# Swapping side chains on a minibinder for a bacterial DUF1353 protein

A phenylalanine is the landmark of this site. It sits on a helical stretch of the target, a bacterial DUF1353 domain-containing protein, with a leucine and an alanine close by and a pair of arginines farther back along the chain. The binder is a helical miniprotein of 93 residues. All structures and outcomes here are computational predictions of binding, and none comes from an assay.

Target sequence: MLKPLPAGAALLYAPAAYVNAATVVRRLVVNGCGTGGWKGALVPETIYGLDVTAACNIHDWMYTAGESIADKEEADRTFLNNLLRLVDAAGGPWLLRRLRRRRARIYYEAVHLFGGPAFWHNKNPQGTMITAAAAAI

Starting binder: QNNLESRDKLLSALMKAFMEAASAIEKGDKYGFSPKEIKKYLKKKIKELYSDFNDLFEWLKSVIDVIDIIDSIDDMYAFLRVAIRFYDRRYRR

Structure prediction before any mutation:
């Protein structure tokens, strides 16, 4: 269940656990913010100058907290929707908004198609070789 | 070391294909090749990688399928950069 979360002029949506979490807890789950880990720099933090870090942080949380393929699908959809909410809230000339929306869909496609190893990292469902299954995709 | 060498070859081949597509634009004229023509050239160059990287056929096909729905050169560049980062990170763990 997703709850509203203000991010500057935008209203994003995130799991209740993320919204209610203290800042220090968010940093621990998002892998220490700025450490990079394997997720650092995979998706650029800006889209035509627009800071989209808030959407990335929610996506990282949902990837860390998720346990099933349905959770990954929800995380990826939530990422796209939050990117589009940031674009809409930023406003600006029609062409700039169109370019930003198209780029948001490109980044969604990338995480959707190639994000499996990130999602399954350090998740070891009983009797499943998580890395080998992710590599097969 | 063989896995690292194979990744370096794939990254180099994709970067070469990308640079050749960009060079084709610059050698045309200011209004050079259309995005459709660049897409066609880029897809062709990526398909030529199948024989050298046939164990990655599904991955390469997924890259081509996404490029096929992209309408701008800038977005093709953006997607390829992200796809390469995911591939590189998958094998650097």
């Amino acid at each position: 269940m997703l709850k509203p979360l203000p991010a500057g002029a935008a209203l994003l949506y995130a799991p209740a656990a993320y919204v209610n979490a203290a800042t220090v807890v968010r940093r621990l789950v998002v892998n220490g913010c700025g450490t990079g880990g394997w997720k650092g720099a995979l998706v650029p933090e800006t889209i035509y100058g627009l800071d989209v870090t808030a959407a990335c942080n929610i996506h990282d949380w949902m990837y860390t907290a998720g346990e099933s393929i349905a959770d990954k699908e929800e995380a990826d959809r939530t990422f796209l929707n939050n990117l589009l909410r940031l674009v809409d809230a930023a406003g600006g000339p029609w062409l700039l908004r169109r370019l930003r929306r198209r780029r948001a869909r490109i980044y969604y496609e990338a995480v959707h198609l190639f994000g499996g190893p990130a999602f399954w990292h350090n998740k070891n469902p009983q009797g499943t070789m998580i890395t080998a299954a992710a590599a097969a995709i | 070391q063989n896995n690292l060498e194979s990744r370096d070859k794939l990254l180099s081949a994709l970067m070469k294909a990308f640079m050749e597509a960009a060079s084709a634009i610059e050698k045309g004229d200011k209004y050079g090749f259309s995005p459709k023509e660049i897409k066609k050239y880029l897809k062709k160059k990526i398909k030529e990688l199948y024989s050298d990287f046939n164990d990655l056929f599904e991955w390469l096909k997924s890259v081509i399928d996404v490029i096929d729905i992209i309408d701008s050169i800038d977005d093709m560049y953006a997607f390829l950069r992200v796809a390469i980062r995911f591939y590189d990170r998958r094998y650097r763990r």

A script picks the swaps. Each mutant is built from, and compared with, the best design so far, called the parent. The first parent is the starting binder, which the prediction cannot place on the target with confidence.

## F86->M

This swap is predicted to be harmful. It replaces an aromatic ring on the binder's fourth helix with a flexible, sulfur-containing chain. Neither version docks convincingly, so there are no reliable contacts to explain the drop. The starting binder remains the parent.

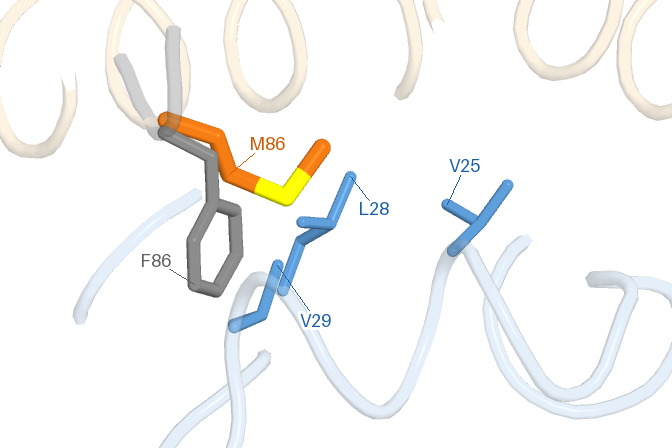
F86->M near target V25, L28 and V29, with the old binder laid onto the new pose and, as in all close-ups, the old side chain gray, the new one orange and target residues blue. These views use one predicted model apiece and draw its polar contacts as dashes; the text follows the consensus of the predictions, so the two can differ.

## A83->S

The prediction for A83->S is very helpful. The binder now takes a well-defined position, with S83, on helix 4, resting against the ring of target F114. Serine is only a hydroxyl larger than alanine, so it can plausibly fit where the two chains come close. No hydrogen bond to the target appears for that hydroxyl, however, and the contact alone does not explain so large a gain. This mutant becomes the parent.

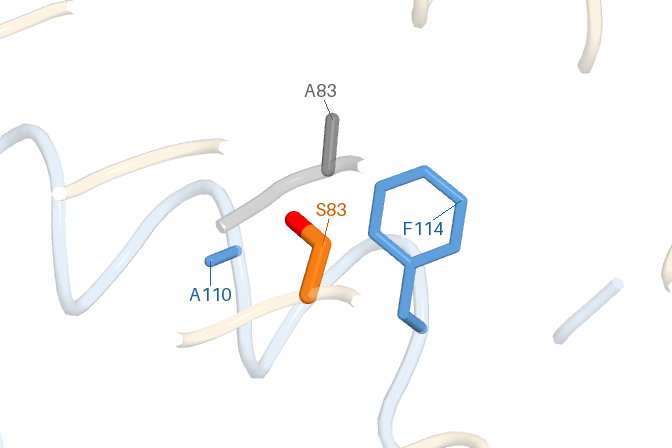
A83->S beside target A110 and F114.

## A78->D + R81->W

Together, these helix 4 swaps are predicted to be very harmful. In the parent, binder A78 leans on target R103, while binder R81 lies against target L42 and hydrogen-bonds to the backbone of A41 and L42.

D78 keeps the contact with R103 and adds a salt bridge. W81, though, finds no lasting partner, the binder moves, and its R85 also comes away from L42. Losing hold of that target loop may outweigh the new charge pair, but the two swaps cannot be judged separately. Neither is kept.

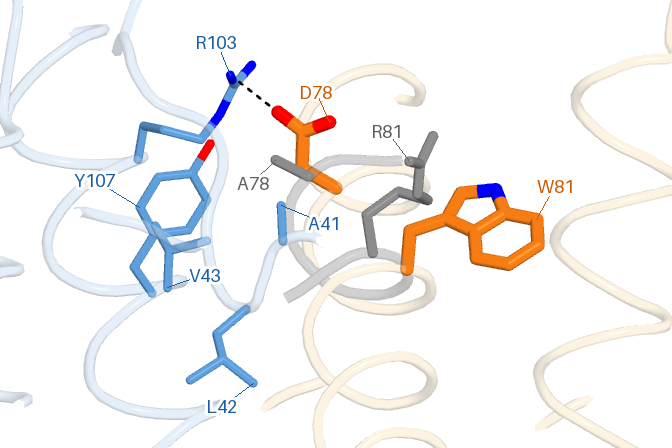
A78->D + R81->W with target A41, L42, V43, R103 and Y107.

## R81->N

Changing R81 alone, to asparagine, is predicted to be harmful. The shorter side chain gives up target A41 and L42 and hydrogen-bonds to the backbone of W38 instead. The binder resettles: its M19 and A22 meet W38, and its E26 pairs with target K39.

Meanwhile binder F18 and W59 both leave target F114, and W59 loses its hydrogen bond to the backbone of L113. The new loop contacts seem a poor exchange for covering the phenylalanine, and R81 stays.

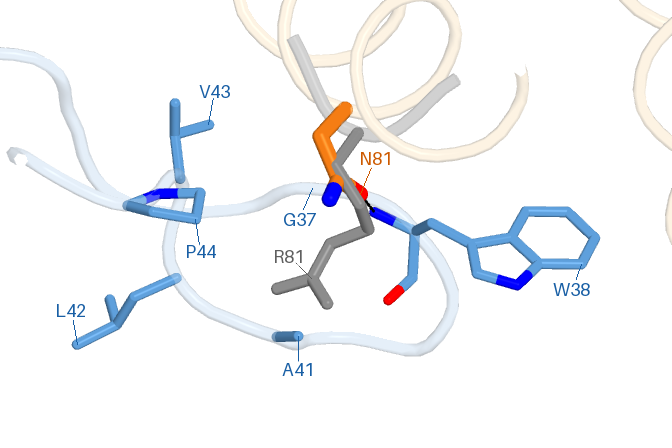
R81->N along the target loop, including W38, A41, L42 and V43.

## D74->E + F86->Y

A very harmful result is predicted for this pair, which leaves the binder without a dependable placement. In the parent, D74 only grazes target R103, whereas F86 nestles against target H59, V111 and F114. Tyrosine would push a polar hydroxyl into that largely nonpolar spot. That makes it the likelier culprit, although the longer acid at 74 is not cleared. Both swaps are dropped.

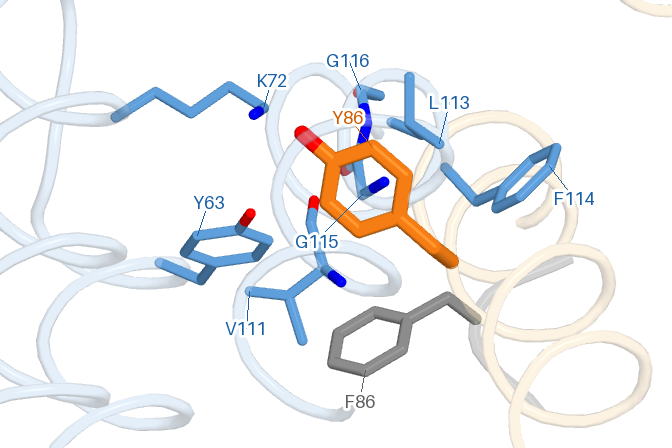
F86->Y near target V111, L113, F114 and G115, with the mutant laid onto the parent's pose.

## R7->Q

On helix 1, R7->Q is predicted to be harmless. Binder R7 touches I137, the target's last residue, and glutamine holds no such contact. The binder also adjusts its position, taking its W59 off I137 and its V82 off target V43. These contacts appear dispensable, but with nothing gained the parent stands.

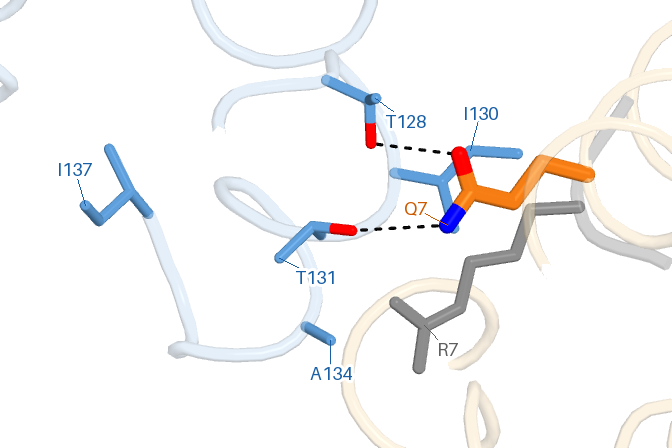
R7->Q near target T131, A134 and I137.

## F79->Y

One added hydroxyl at position 79 is predicted to be very harmful. Binder F79, on helix 4, lies across target I106, A110, L113 and F114, a wholly hydrophobic face of the helix. With tyrosine, the docking becomes uncertain. A buried hydroxyl needs both room and a hydrogen-bond partner, and this patch probably offers neither. The parent keeps F79.

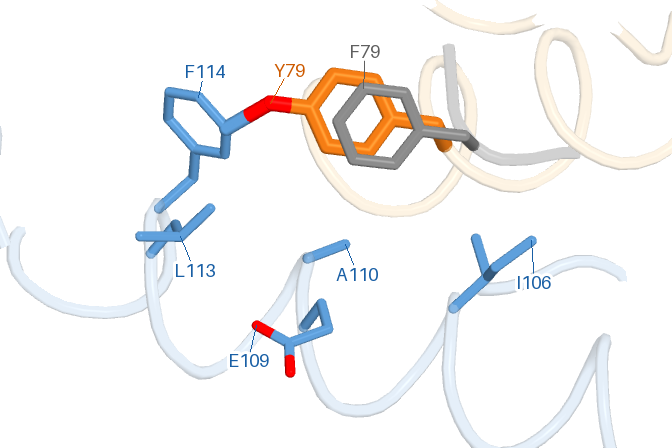
F79->Y against target I106, E109, A110, L113 and F114.

## F79->V + R81->M

This double mutant is also predicted to be very harmful, and it has no trustworthy binding position. Valine is hydrophobic, but likely too short to span the stretch from target I106 to F114 as F79 does. Methionine cannot donate the hydrogen bonds that R81 makes to the backbone of target A41 and L42. Either loss could be responsible, and neither swap goes forward.

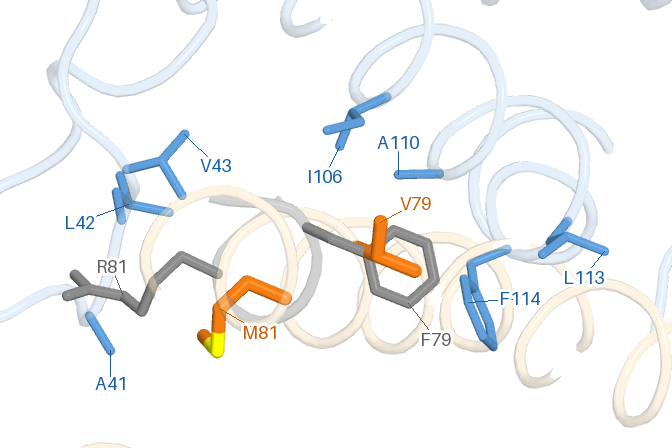
F79->V + R81->M with target A41, L42, I106, A110, L113 and F114, the mutant laid onto the parent's pose.

## R90->K

Although it preserves the charge, R90->K is predicted to be very harmful. Binder R90, near the end of helix 4, rests on target P117, and the lysine mutant cannot be placed reliably. Arginine's broad, flat tip may cover a proline ring better than lysine's small amine does, though this contact is a thin explanation for so large a loss. R90 is retained.

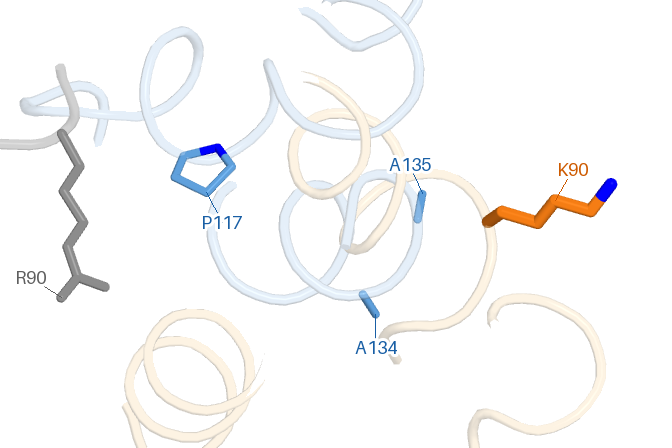
R90->K near target P117, A134 and A135, with the mutant laid onto the parent's pose.

## R93->Q

At the binder's last residue, glutamine is predicted to be harmless. R93 only brushes target H121, while Q93 sits against it and forms a hydrogen bond through its own backbone. The closer contact brings no real benefit, perhaps because a chain end is mobile and exposed to water. The parent is unchanged.

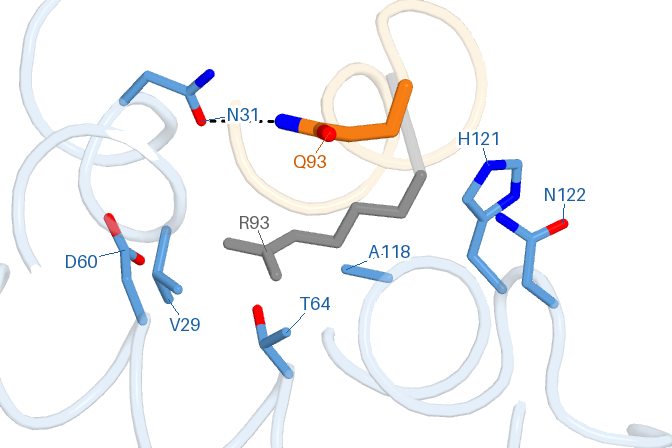
R93->Q among target D60, A118, H121 and N122.

## D75->Y

D75->Y comes out as very harmful in the prediction. Binder D75, early in helix 4, forms a salt bridge with target R103 and touches I106. Tyrosine removes the negative charge and adds a bulky ring, and the binder no longer docks clearly. A small acid seems well matched to this arginine-rich end of the site, so D75 stays.

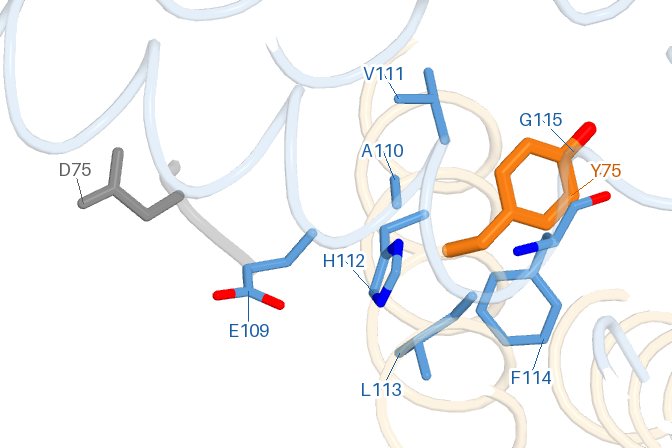
D75->Y near target E109, A110, L113 and F114, with the mutant laid onto the parent's pose.

## S83->K

Lysine at 83 is predicted to be very harmful. Where binder S83 fits against target F114, a long, charged side chain leaves the complex with no convincing arrangement. The likely problem is lack of space, along with the cost of burying a charge among hydrophobic groups. The parent keeps its serine.

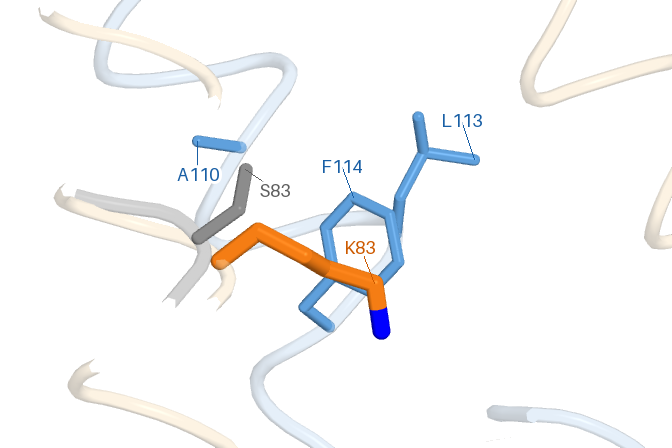
S83->K beside target A110, L113 and F114, with the mutant laid onto the parent's pose.

## R85->Y + R92->H

The predicted effect of these helix 4 swaps is harmless. Binder R85 touches target C33 and L42 and hydrogen-bonds to the backbone of C33, while Y85 settles against G34, A41 and V43 instead. R92 only skims target H121, and H92 keeps no regular contact.

Elsewhere, binder R89 gains target A118 and R90 gains H121, but F79 slips off F114. The gains and losses seem to cancel, and the parent carries on without either swap.

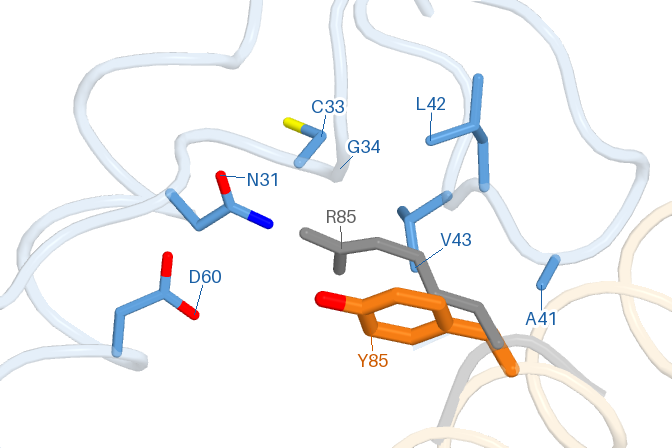
R85->Y beside target C33, G34, A41, L42 and V43.

## S83->A + D88->R

This combination is predicted to be helpful. Binder A83 touches target F114 just as serine does, so the hydroxyl is not needed for that contact. Position 88, also on helix 4, has no persistent target partner as either aspartate or arginine.

The visible changes lie elsewhere. The binder repositions, its F86 picks up target L42 and A118, and its R89 trades a salt bridge with target D60 for contact with L42. Reversing the charge at 88 might alter the binder's own helix or its long-range electrostatics, but the contacts do not reveal how. The mutant becomes the parent, carrying both swaps.

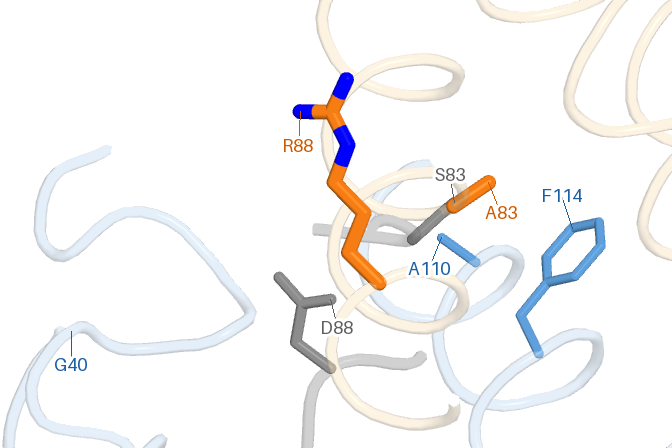
S83->A + D88->R with target G40, A110 and F114.

## R89->K

Trading R89 for lysine is predicted to be very harmful. In the parent, this helix 4 arginine lies against target W38 and L42. K89 forms a salt bridge with target D60 instead, and the binder is displaced: its L14 leaves target F114, I70 leaves I106, and F86 leaves L42. The charge pair apparently cannot make up for nonpolar contacts lost across the site. R89 remains.

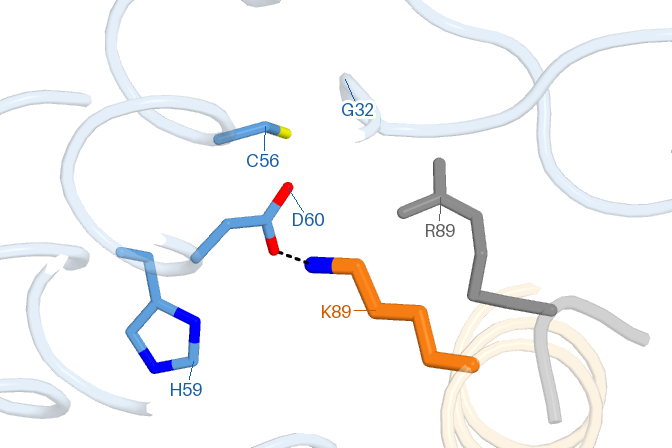
R89->K near target G32, C56, H59 and D60, with the old binder laid onto the new pose.

## F86->M + R93->Q

For these two swaps the prediction is very harmful, with no clear docking left. The parent's F86 is surrounded by target L42, V111, F114, G115 and A118, while its R93 hardly reaches H121. On earlier parents, R93->Q alone is harmless and F86->M alone is harmful. That points to the methionine, which probably fills the pocket less well than a rigid ring. Neither swap is adopted.

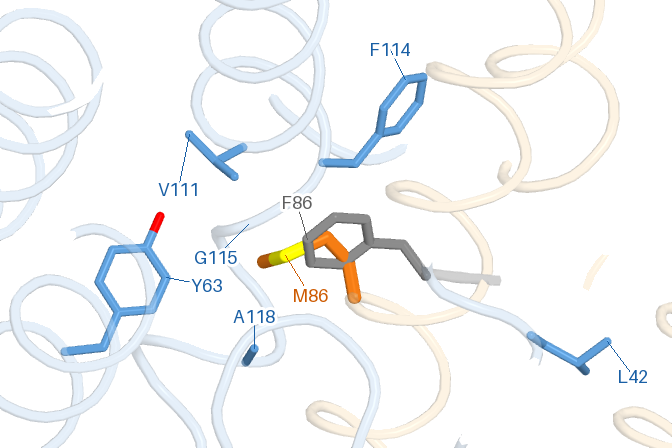
F86->M among target L42, V111, F114, G115 and A118.

## The final design

The best design overall is the S83->A + D88->R mutant.

Final binder: QNNLESRDKLLSALMKAFMEAASAIEKGDKYGFSPKEIKKYLKKKIKELYSDFNDLFEWLKSVIDVIDIIDSIDDMYAFLRVAIRFYRRRYRR

It is predicted to bind far better than the starting binder, and its interface is modelled with confidence. Because position 83 has returned to alanine, D88->R is the only difference between the two. The gain over the start therefore belongs to a residue with no lasting target contact, and its mechanism remains unexplained.

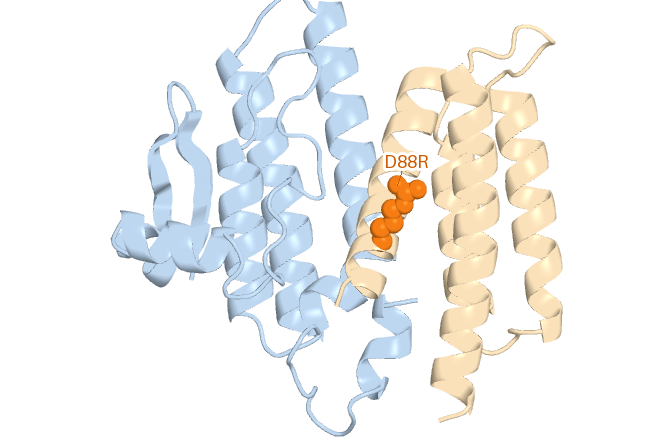
The final complex, with the target pale blue, the binder pale orange and the side chain that differs from the start, R88, as orange spheres.

## What this target wants from a binder

The predictions favor a hydrophobic enclosure around target F114. Binder L11, L14, M15 and F18 supply it from helix 1, W59 from helix 3, and F79, A83 and F86 from helix 4. W59 also hydrogen-bonds to the backbone of target L113, while binder V63, V66, I70 and V82 extend the nonpolar cover along the target helix. Phenylalanine is favored at 79 and 86, where every mutant carrying a replacement fares worse. Position 83 suits something small, either alanine or serine.

At one end of the site, the modelled interface uses acids, with binder D71 pairing with target R102 and D75 with R103. At the other it favors arginines: R89 against target W38 and L42, R90 against P117, and R88 without a direct partner. R81 is worth keeping too, since its replacements fare poorly, although it is not among the final contacts. Positions 7, 85, 92 and 93 look more forgiving.

The predictions argue against adding hydroxyls to the interface phenylalanines, placing large side chains at 75 or 83, and treating lysine as a stand-in for arginine at 89 or 90. They also disfavor a new salt bridge when it comes at the cost of the hydrophobic contacts around target F114 and L42.